The target is the sulfur carrier subunit of molybdopterin synthase from an unclassified member of the Theionarchaea. The site considered here spans helix, loop and strand segments and mixes nonpolar and charged side chains. The binder is an antibody Fv, numbered sequentially along each chain.

Target sequence: MKVKFLGWIASLAGRREMDVAVETPVQLKEILPFSLRERNIIVIVNNKPGSEETVVKDNDHVTLMPVISGG

Starting design: VH: EVQLVQSGAEVKKPGESLKISCKGSGYTFNTYVIGWVRQMPGKGLEWMGMINLRINDIRYSPSFQGQVTISADKSITTAYLQWSSLKASDTAMYYCARGLNPGSPYVFDPWGQGTLVTVSS VL: DIVMTQTPLSSPVTLGQPASISCRSSQSLVSLSGDNALSWLQQRPGQPPRLLIYKASTRASGVPDRFSGSGAGTDFTLKISRVEAEDVGVYYCMQDLQVPLTFGGGTKVEIK

This is the structural model for those sequences.
């Protein structure tokens, strides 16, 4: 599974991306860096909206994005 | 049976180094969080930090950042807590604990039996 | 940091009578999923902590049903319906909503 960290999220995560082996499906929150847990961020799983509760598999692609200010 | 077995009690002098261990058995070691908790004599519980072995993410409590090192050796299913220079104020019981399950990774169960560290002149 | 405040500090209880322990957090413990990130631990004399309750009200495996947890948000309660001799010890609440993970100061339950 591949995770990309965009914008300020990369600074909090300490990396721009990671590869994670996921042998059985798990909620995304179990594999997020501790610095990102319970943060209000935009989660995209396989180009669709998700959340930290979204169940992810080993072949999934996850992008974490900043919430856009305003509105 | 899921078990966390910690290394034995230590008697040390100020300025000495120390590395204590927590060996997990009966489960897939790399898929669980291991946390470390201090209990000073007659006092409550203090979270020191934790390691997520799946992604090699380590987090310290601000009170312990720079004071201890958390690490693990996955090949022998063992987590470590280490001091480079002990102080008398480090005298305490130290527990390791595992995350409960994938859905509650920061809820600690089971706990190790504890390692008593005594630091005195 | 989330401050966890427990009351009472000590709870002497007659054997077979109920005990009630309060835990208050300095901010809401409701996660983005709607769960309360609050656990209760028991520490018997000379023993490591043991998980009793998590998610505010879910009993851990092997925990007797005389232990129950309730509450939400910032106010939580652990109840022992009928205190037994083996229930003597110190009880802690713990939050896992955010880092640093924090504990309450503990409540000592003892038989009077």
């Amino acid at each position: 599974m591949k995770v990309k960290f965009l914008g300020w999220i990369a600074s909090l995560a300490g990396r721009r991306e990671m590869d994670v082996a996921v042998e059985t499906p798990v909620q995304l929150k179990e594999i997020l860096p501790f610095s990102l847990r319970e943060r209000n961020i935009i989660v995209i799983v396989n180009n669709k909206p998700g959340s930290e509760e979204t169940v992810v598999k080993d072949n999934d692609h996850v992008t974490l994005m900043p919430v856009i200010s305003g509105g | 049976e899921v078990q966390l077995v910690q290394s034995g009690a230590e008697v040390k002098k100020p300025g000495e180094s120390l590395k204590i261990s927590c060996k997990g058995s009966g489960y897939t070691f790399n898929t669980y969080v291991i946390g470390w908790v201090r209990q000073m004599p007659g006092k409550g519980l203090e979270w020191m930090g934790m390691i997520n072995l799946r992604i090699n993410d380590i987090r310290y409590s601000p009170s312990f950042q720079g004071q201890v090192t958390i690490s693990a050796d996955k090949s022998i299913t063992t987590a470590y807590l280490q001091w480079s220079s002990l102080k008398a104020s480090d005298t305490a019981m130290y527990y390791c604990a595992r995350g409960l399950n994938p859905g509650s990774p920061y809820v600690f169960d089971p706990w190790g039996q504890g390692t008593l560290v005594t630091v005195s002149s | 940091d989330i401050v966890m405040t427990q009351t009472p500090l000590s709870s002497p209880v007659t054997l077979g009578q109920p005990a009630s322990i309060s835990c208050r957090s300095s901010q809401s413990l409701v996660s983005l999923s709607g769960d309360n990130a609050l656990s209760w631990l028991q520490q018997r004399p000379g023993q490591p902590p043991r998980l009793l309750i998590y998610k505010a009200s879910t009993r851990a495996s092997g925990v007797p049903d005389r232990f129950s947890g309730s509450g939400a948000g910032t106010d939580f309660t652990l109840k022992i319906s009928r205190v037994e001799a083996e229930d003597v010890g110190v009880y802690y609440c713990m939050q896992d909503l955010q880092v640093p993970l924090t504990f309450g100061g503990g409540t000592k339950v003892e038989i009077k």

All structures and binding outcomes described here are computed predictions, not measurements.

Round 1 makes the replacements heavy V33L in CDR-H1 and heavy R54K in CDR-H2. The starting design cannot be placed reliably on the target, so its contacts are unknown. Predicted binding is reduced, and the variant's placement is also uncertain.

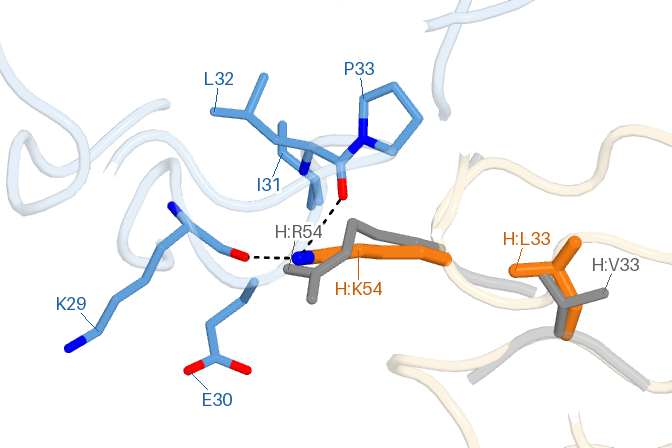
Heavy V33L and R54K are shown with target Lys29 to Pro33, with old side chains gray, new ones orange and target residues blue. Only one of the repeated predictions is pictured each time, with dashes for its possible hydrogen bonds; the text follows the consensus of the predictions, so the two can differ.

Round 2 combines heavy R54F with light S31I in CDR-L1, making both positions nonpolar. This is expected to be a weaker binder than the start, and no dependable interface emerges.

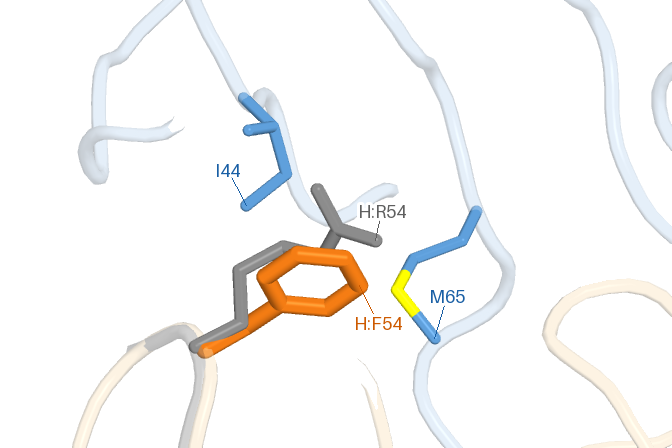
Heavy R54F is shown with target Ile44 and Met65.

Round 3 pairs heavy R54F with heavy P102H, which removes a proline from CDR-H3. The pair is predicted to be harmful, with the binding geometry still unresolved.

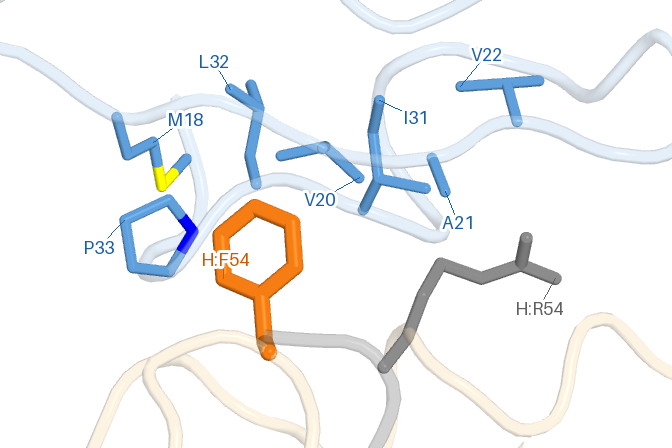
Heavy R54F appears with target Met18, Val20, Ile31 and Pro33.

Round 4 alters CDR-H2 through heavy I55L and D57W, shifting a branch point and exchanging an acid for a large ring. Predicted binding is weaker, and no contacts can be assigned.

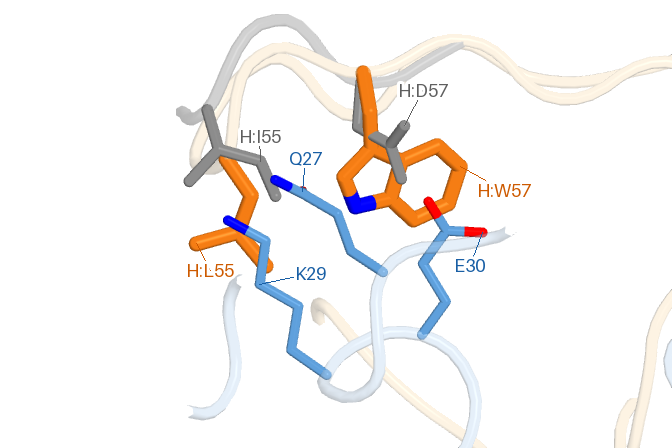
Heavy I55L and D57W are drawn with target Gln27, Lys29 and Glu30.

Round 5 removes two hydroxyls from CDR-L1 with light S31I and S33G. Predicted binding is reduced, again without a settled orientation.

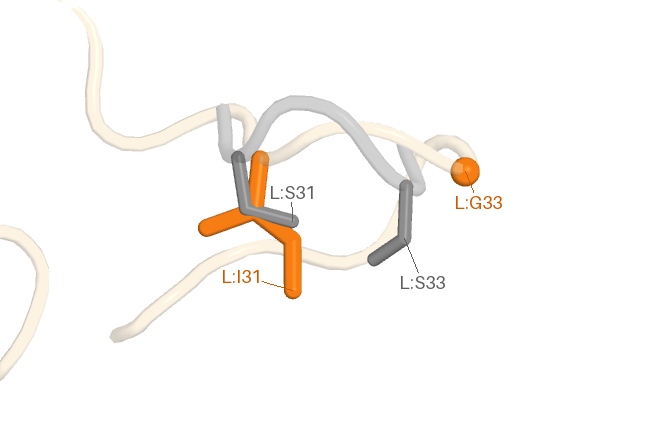
Light S31I and S33G are shown, with no target residue near enough to draw.

Round 6 introduces two isoleucines, heavy R54I and light L32I. A weaker binder is expected, so the start remains the best design so far. As in the preceding rounds, there are no trustworthy contacts to explain the loss.

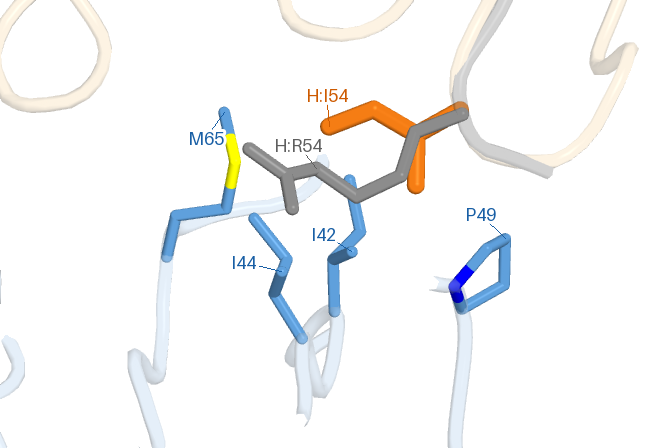
Heavy R54I is shown with target Ile42, Ile44, Pro49 and Met65.

Round 7 makes heavy Y106R in CDR-H3 and light P100T in CDR-L3, where the original contacts are likewise unknown. Predicted binding is improved, and both replacements are carried forward. An interface can now be described: heavy Arg106 lies against target Arg37 despite their shared positive charge, while light Thr100 has no consistent target partner. These contacts do not readily explain the gain. A change in loop shape may contribute, but the two effects cannot be separated.

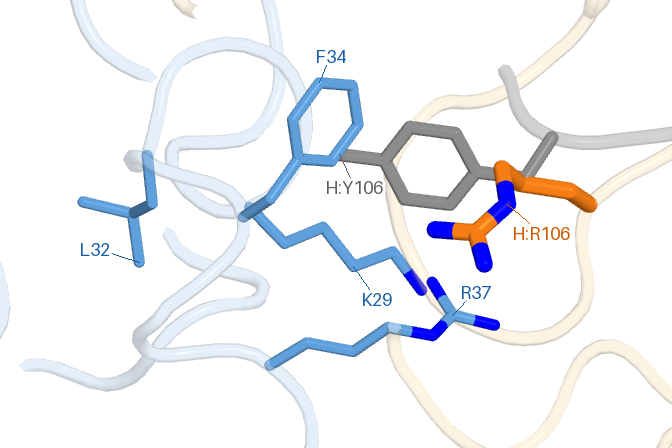
Heavy Y106R appears with target Lys29, Leu32, Phe34 and Arg37.

Round 8 tests heavy R54I alone. In the best design so far, heavy Arg54 rests against target Val20 and Ile31. The replacement is predicted to be harmful, and the binder's placement becomes uncertain again. Although these target residues are nonpolar, the reach of arginine or its guanidinium group may matter, consistent with the earlier losses in variants carrying lysine, phenylalanine or isoleucine here.

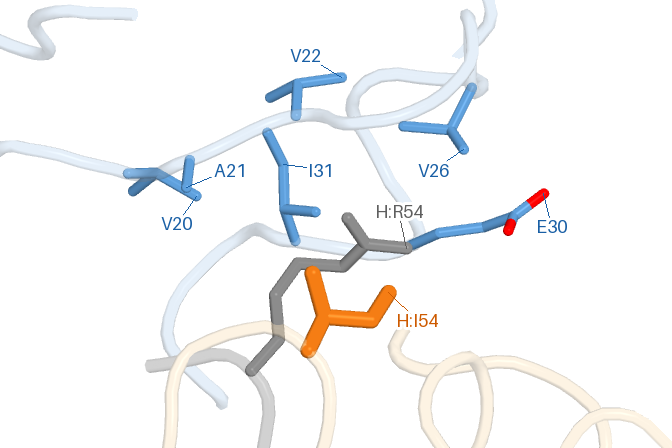
Heavy R54I is drawn with target Val20, Val22, Glu30 and Ile31.

Round 9 makes heavy P102N and R106F. Heavy Pro102 touches target Glu30 and Phe34 and hydrogen-bonds through its backbone to target Arg37, which heavy Arg106 also contacts. Predicted binding is stronger, and both replacements are kept. Heavy Asn102 sits against target Lys29 and Glu30, bonding to the Lys29 backbone, while heavy Phe106 meets target Phe34 and Arg37. The new bond and relief of charge repulsion are both plausible contributors, though neither is isolated, and phenylalanine is not compared directly with the original tyrosine.

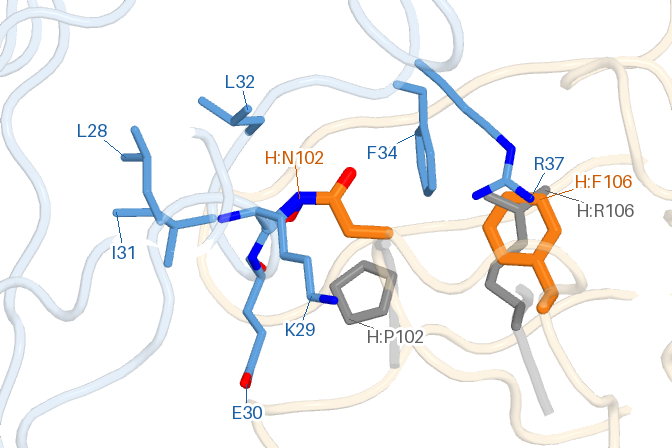
Heavy P102N and R106F are shown with target Lys29, Glu30, Phe34 and Arg37.

Round 10 introduces heavy N102Y and G103Q. Heavy Asn102 bonds to the target Lys29 backbone, and the backbone of heavy Gly103 bonds to target Arg37. The variant is expected to be a weaker binder. Heavy Tyr102 still touches target Lys29 and Glu30, but trades the Lys29 bond for one from its own backbone to Arg37. Heavy Gln103 keeps the glycine's bond and reaches target Glu52. Losing the asparagine's amide may outweigh these additions.

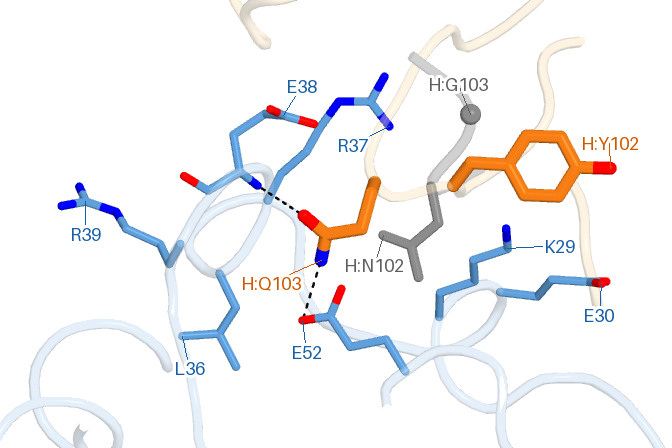
Heavy N102Y and G103Q appear with target Lys29, Glu30, Arg37 and Glu52.

Round 11 combines heavy N101E with light L97Y. Heavy Asn101 touches target Glu30 and bonds to its backbone, while light Leu97 leans on target Glu38. Predicted binding is reduced. Heavy Glu101 only grazes target Glu30, and light Tyr97 only grazes target Arg37 and Glu38. Heavy Gly103 and light Leu32 lose backbone hydrogen bonds, although heavy Asn102 gains one. An acid near target Glu30, or a bulky ring displacing nearby loops, could be responsible.

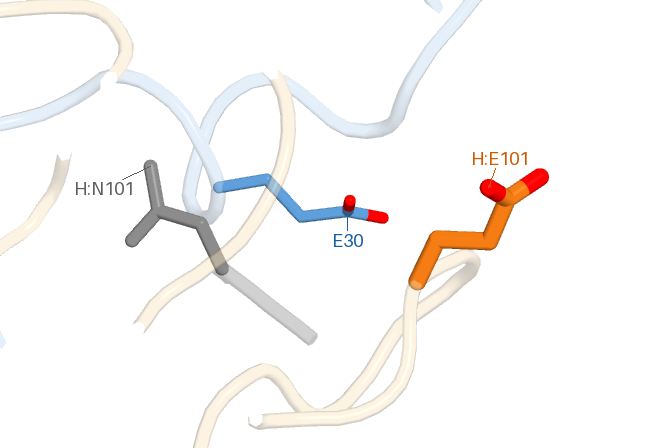
Heavy N101E is shown with target Glu30.

Round 12 makes the single replacement light V99N in CDR-L3, where valine contacts target Phe34 and Arg37. It is predicted to be helpful and is retained. Light Asn99 stays against target Phe34. Its neighbour, light Gln98, gains a backbone hydrogen bond to target Arg37 and takes over the Glu38 contact from light Leu97. The benefit probably comes from letting the loop settle differently against the target.

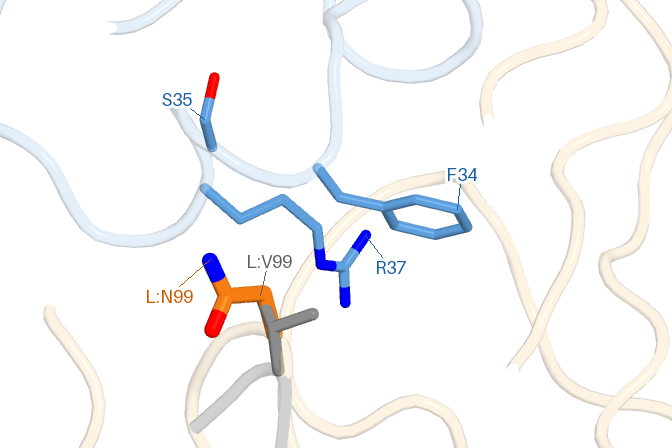
Light V99N is drawn with target Phe34, Ser35 and Arg37.

Round 13 tries heavy I58F and light L97E, whose old side chains just brush target Phe34 and Glu38, respectively. Predicted binding is much weaker. Heavy Phe58 remains marginal, light Glu97 has no lasting contact, and light Gln98 no longer rests on target Glu38. Repulsion between the two glutamates is a possible cause, though these modest contact changes do not fully explain so large a loss.

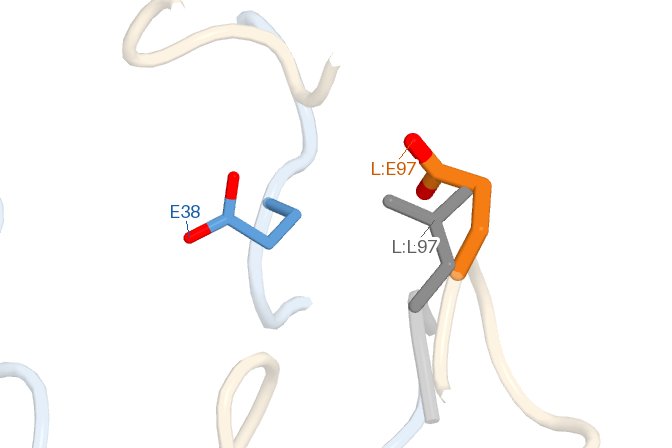
Light L97E appears with target Glu38.

Round 14 adds two positive charges, heavy F29K and G103R. Heavy Phe29 has no regular target contact, and heavy Gly103 offers only its backbone bond to target Arg37. This is expected to be a stronger binder and becomes the best design so far. Heavy Arg103 keeps that bond, forms a salt bridge with target Glu52, bonds to the target Leu36 backbone and lies along target Lys29 and Arg37. Heavy Lys29 stays off the target, but heavy Asn30 now touches target Val26, and heavy Thr31 and Ser104 bond to target Glu30 and Arg37, respectively. The arginine's length and charge offer a direct explanation, yet the lysine may also help by adjusting CDR-H1.

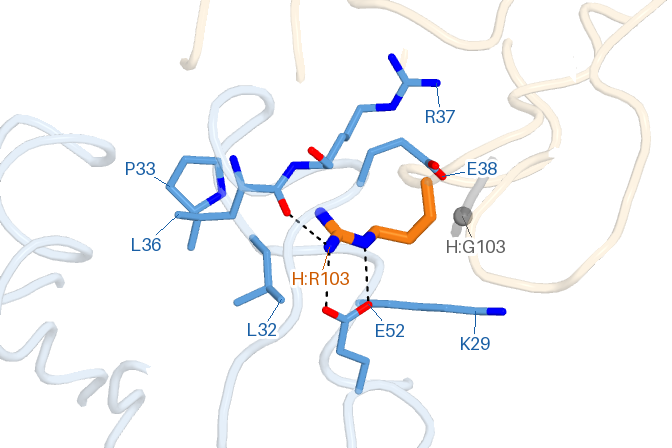
Heavy G103R is shown with target Lys29, Leu36, Arg37 and Glu52.

Round 15 tests light L32I alone. The leucine contacts target Glu38 and Arg39, and its backbone bonds to Glu38. Predicted binding is essentially unchanged, and leucine is kept. Isoleucine reproduces those interactions, although heavy Arg103 sits less closely against target Arg37. The position seems to accept either branching pattern.

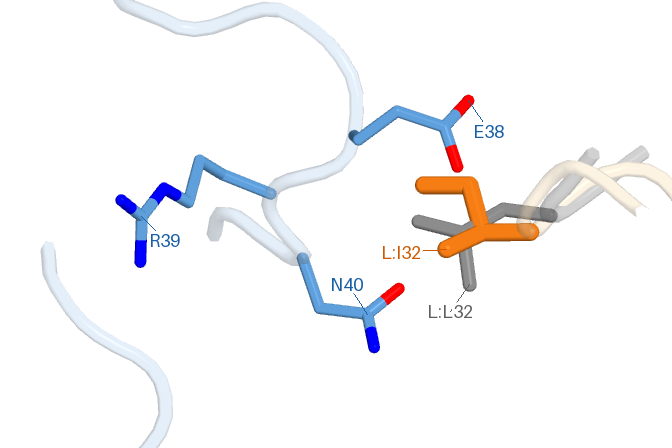
Light L32I is drawn with target Glu38, Arg39 and Asn40.

Round 16 pairs heavy I55V with light S31D. Heavy Ile55 nestles among target Met18, Val20, Ile31 and Pro33, while light Ser31 lightly touches target Glu38. Predicted binding is greatly reduced. Heavy Val55 no longer reaches target Pro33, and light Asp31 has no stable partner. Heavy Thr31 loses its bond to target Glu30, and heavy Asn102 trades its bonds to the target Lys29 and Leu32 backbones for one to Glu30. Poorer filling of the nonpolar patch and an acid near target Glu38 may both contribute.

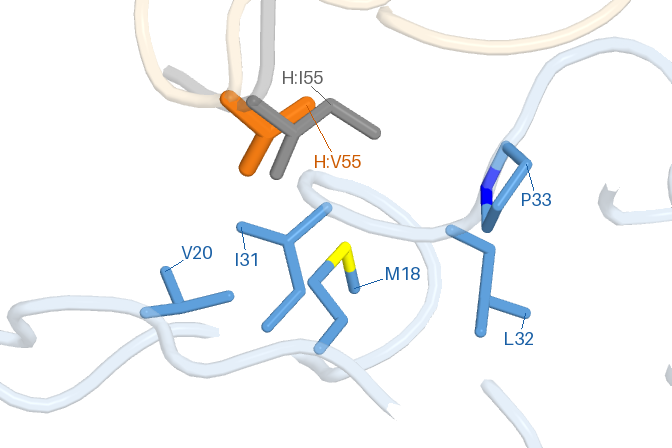
Heavy I55V appears with target Met18, Val20, Ile31 and Pro33.

Round 17 makes heavy T31H and N101R. Heavy Thr31 hydrogen-bonds to target Glu30, which heavy Asn101 now only skims. The pair is predicted to be very harmful. Heavy His31 makes no persistent contact, and heavy Arg101 approaches the similarly charged target Lys29. Heavy Asn30 leaves target Val26, and heavy Arg103 and Ser104 lose bonds to target Arg37 and Glu38, respectively. Repulsion and the missing threonine bond may together unsettle both loops.

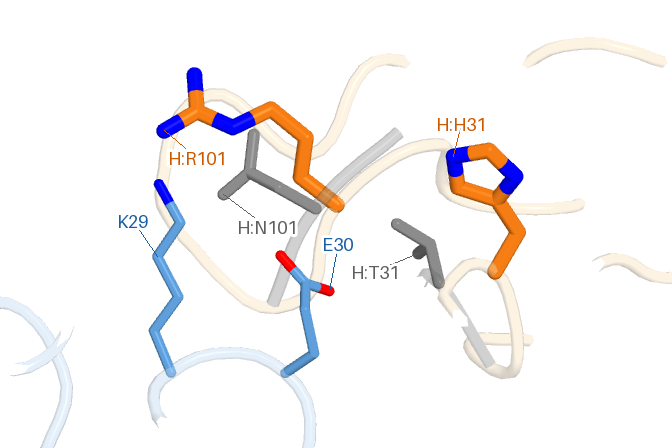
Heavy T31H and N101R are shown with target Lys29 and Glu30.

The best design overall comes from round 14 and carries heavy F29K, P102N, G103R and Y106F with light V99N and P100T. Its predicted binding is far stronger than that of the start, and its interface is modelled with moderate confidence.

Final design: VH: EVQLVQSGAEVKKPGESLKISCKGSGYTKNTYVIGWVRQMPGKGLEWMGMINLRINDIRYSPSFQGQVTISADKSITTAYLQWSSLKASDTAMYYCARGLNNRSPFVFDPWGQGTLVTVSS VL: DIVMTQTPLSSPVTLGQPASISCRSSQSLVSLSGDNALSWLQQRPGQPPRLLIYKASTRASGVPDRFSGSGAGTDFTLKISRVEAEDVGVYYCMQDLQNTLTFGGGTKVEIK

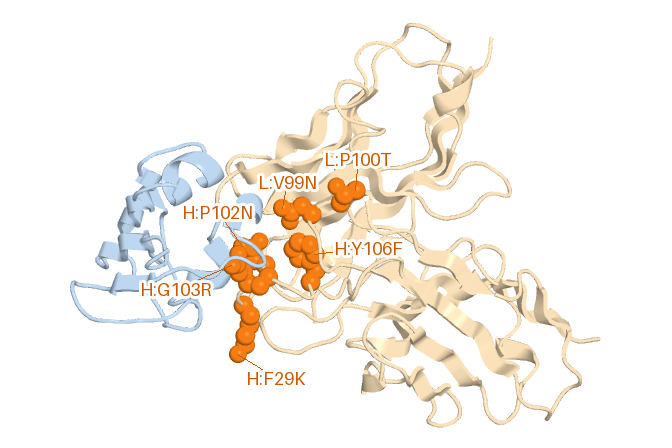
The final complex is shown with the target pale blue, the binder pale orange and side chains that differ from the start as orange spheres.

The predictions favor a binder that covers this target's nonpolar surface and hydrogen-bonds to the backbone and charged residues beside it. Heavy position 55 suits a hydrophobic side chain large enough to span target Met18, Val20, Ile31 and Pro33, as isoleucine does, with arginine retained at heavy 54. Target Phe34 is surrounded by heavy Val33, Met50, Asn52, Asp57 and Phe106 and by light Asn99, where the small amide is preferred to valine.

On the polar side, the favored arrangement has a small hydroxyl at heavy 31 for target Glu30, an amide at heavy 102 for the target backbone, and a long positive side chain at heavy 103 for target Glu52. Heavy Ser104 and the backbone of light 96 to 98 hold target Arg37, while leucine or isoleucine at light 32 covers target Glu38 and Arg39. Because the remaining evidence comes from paired replacements, the predictions argue more tentatively against acids at light 31 and 97 near target Glu38, either charge at heavy 101, rings at heavy 31 and 102, and a shorter side chain at heavy 55.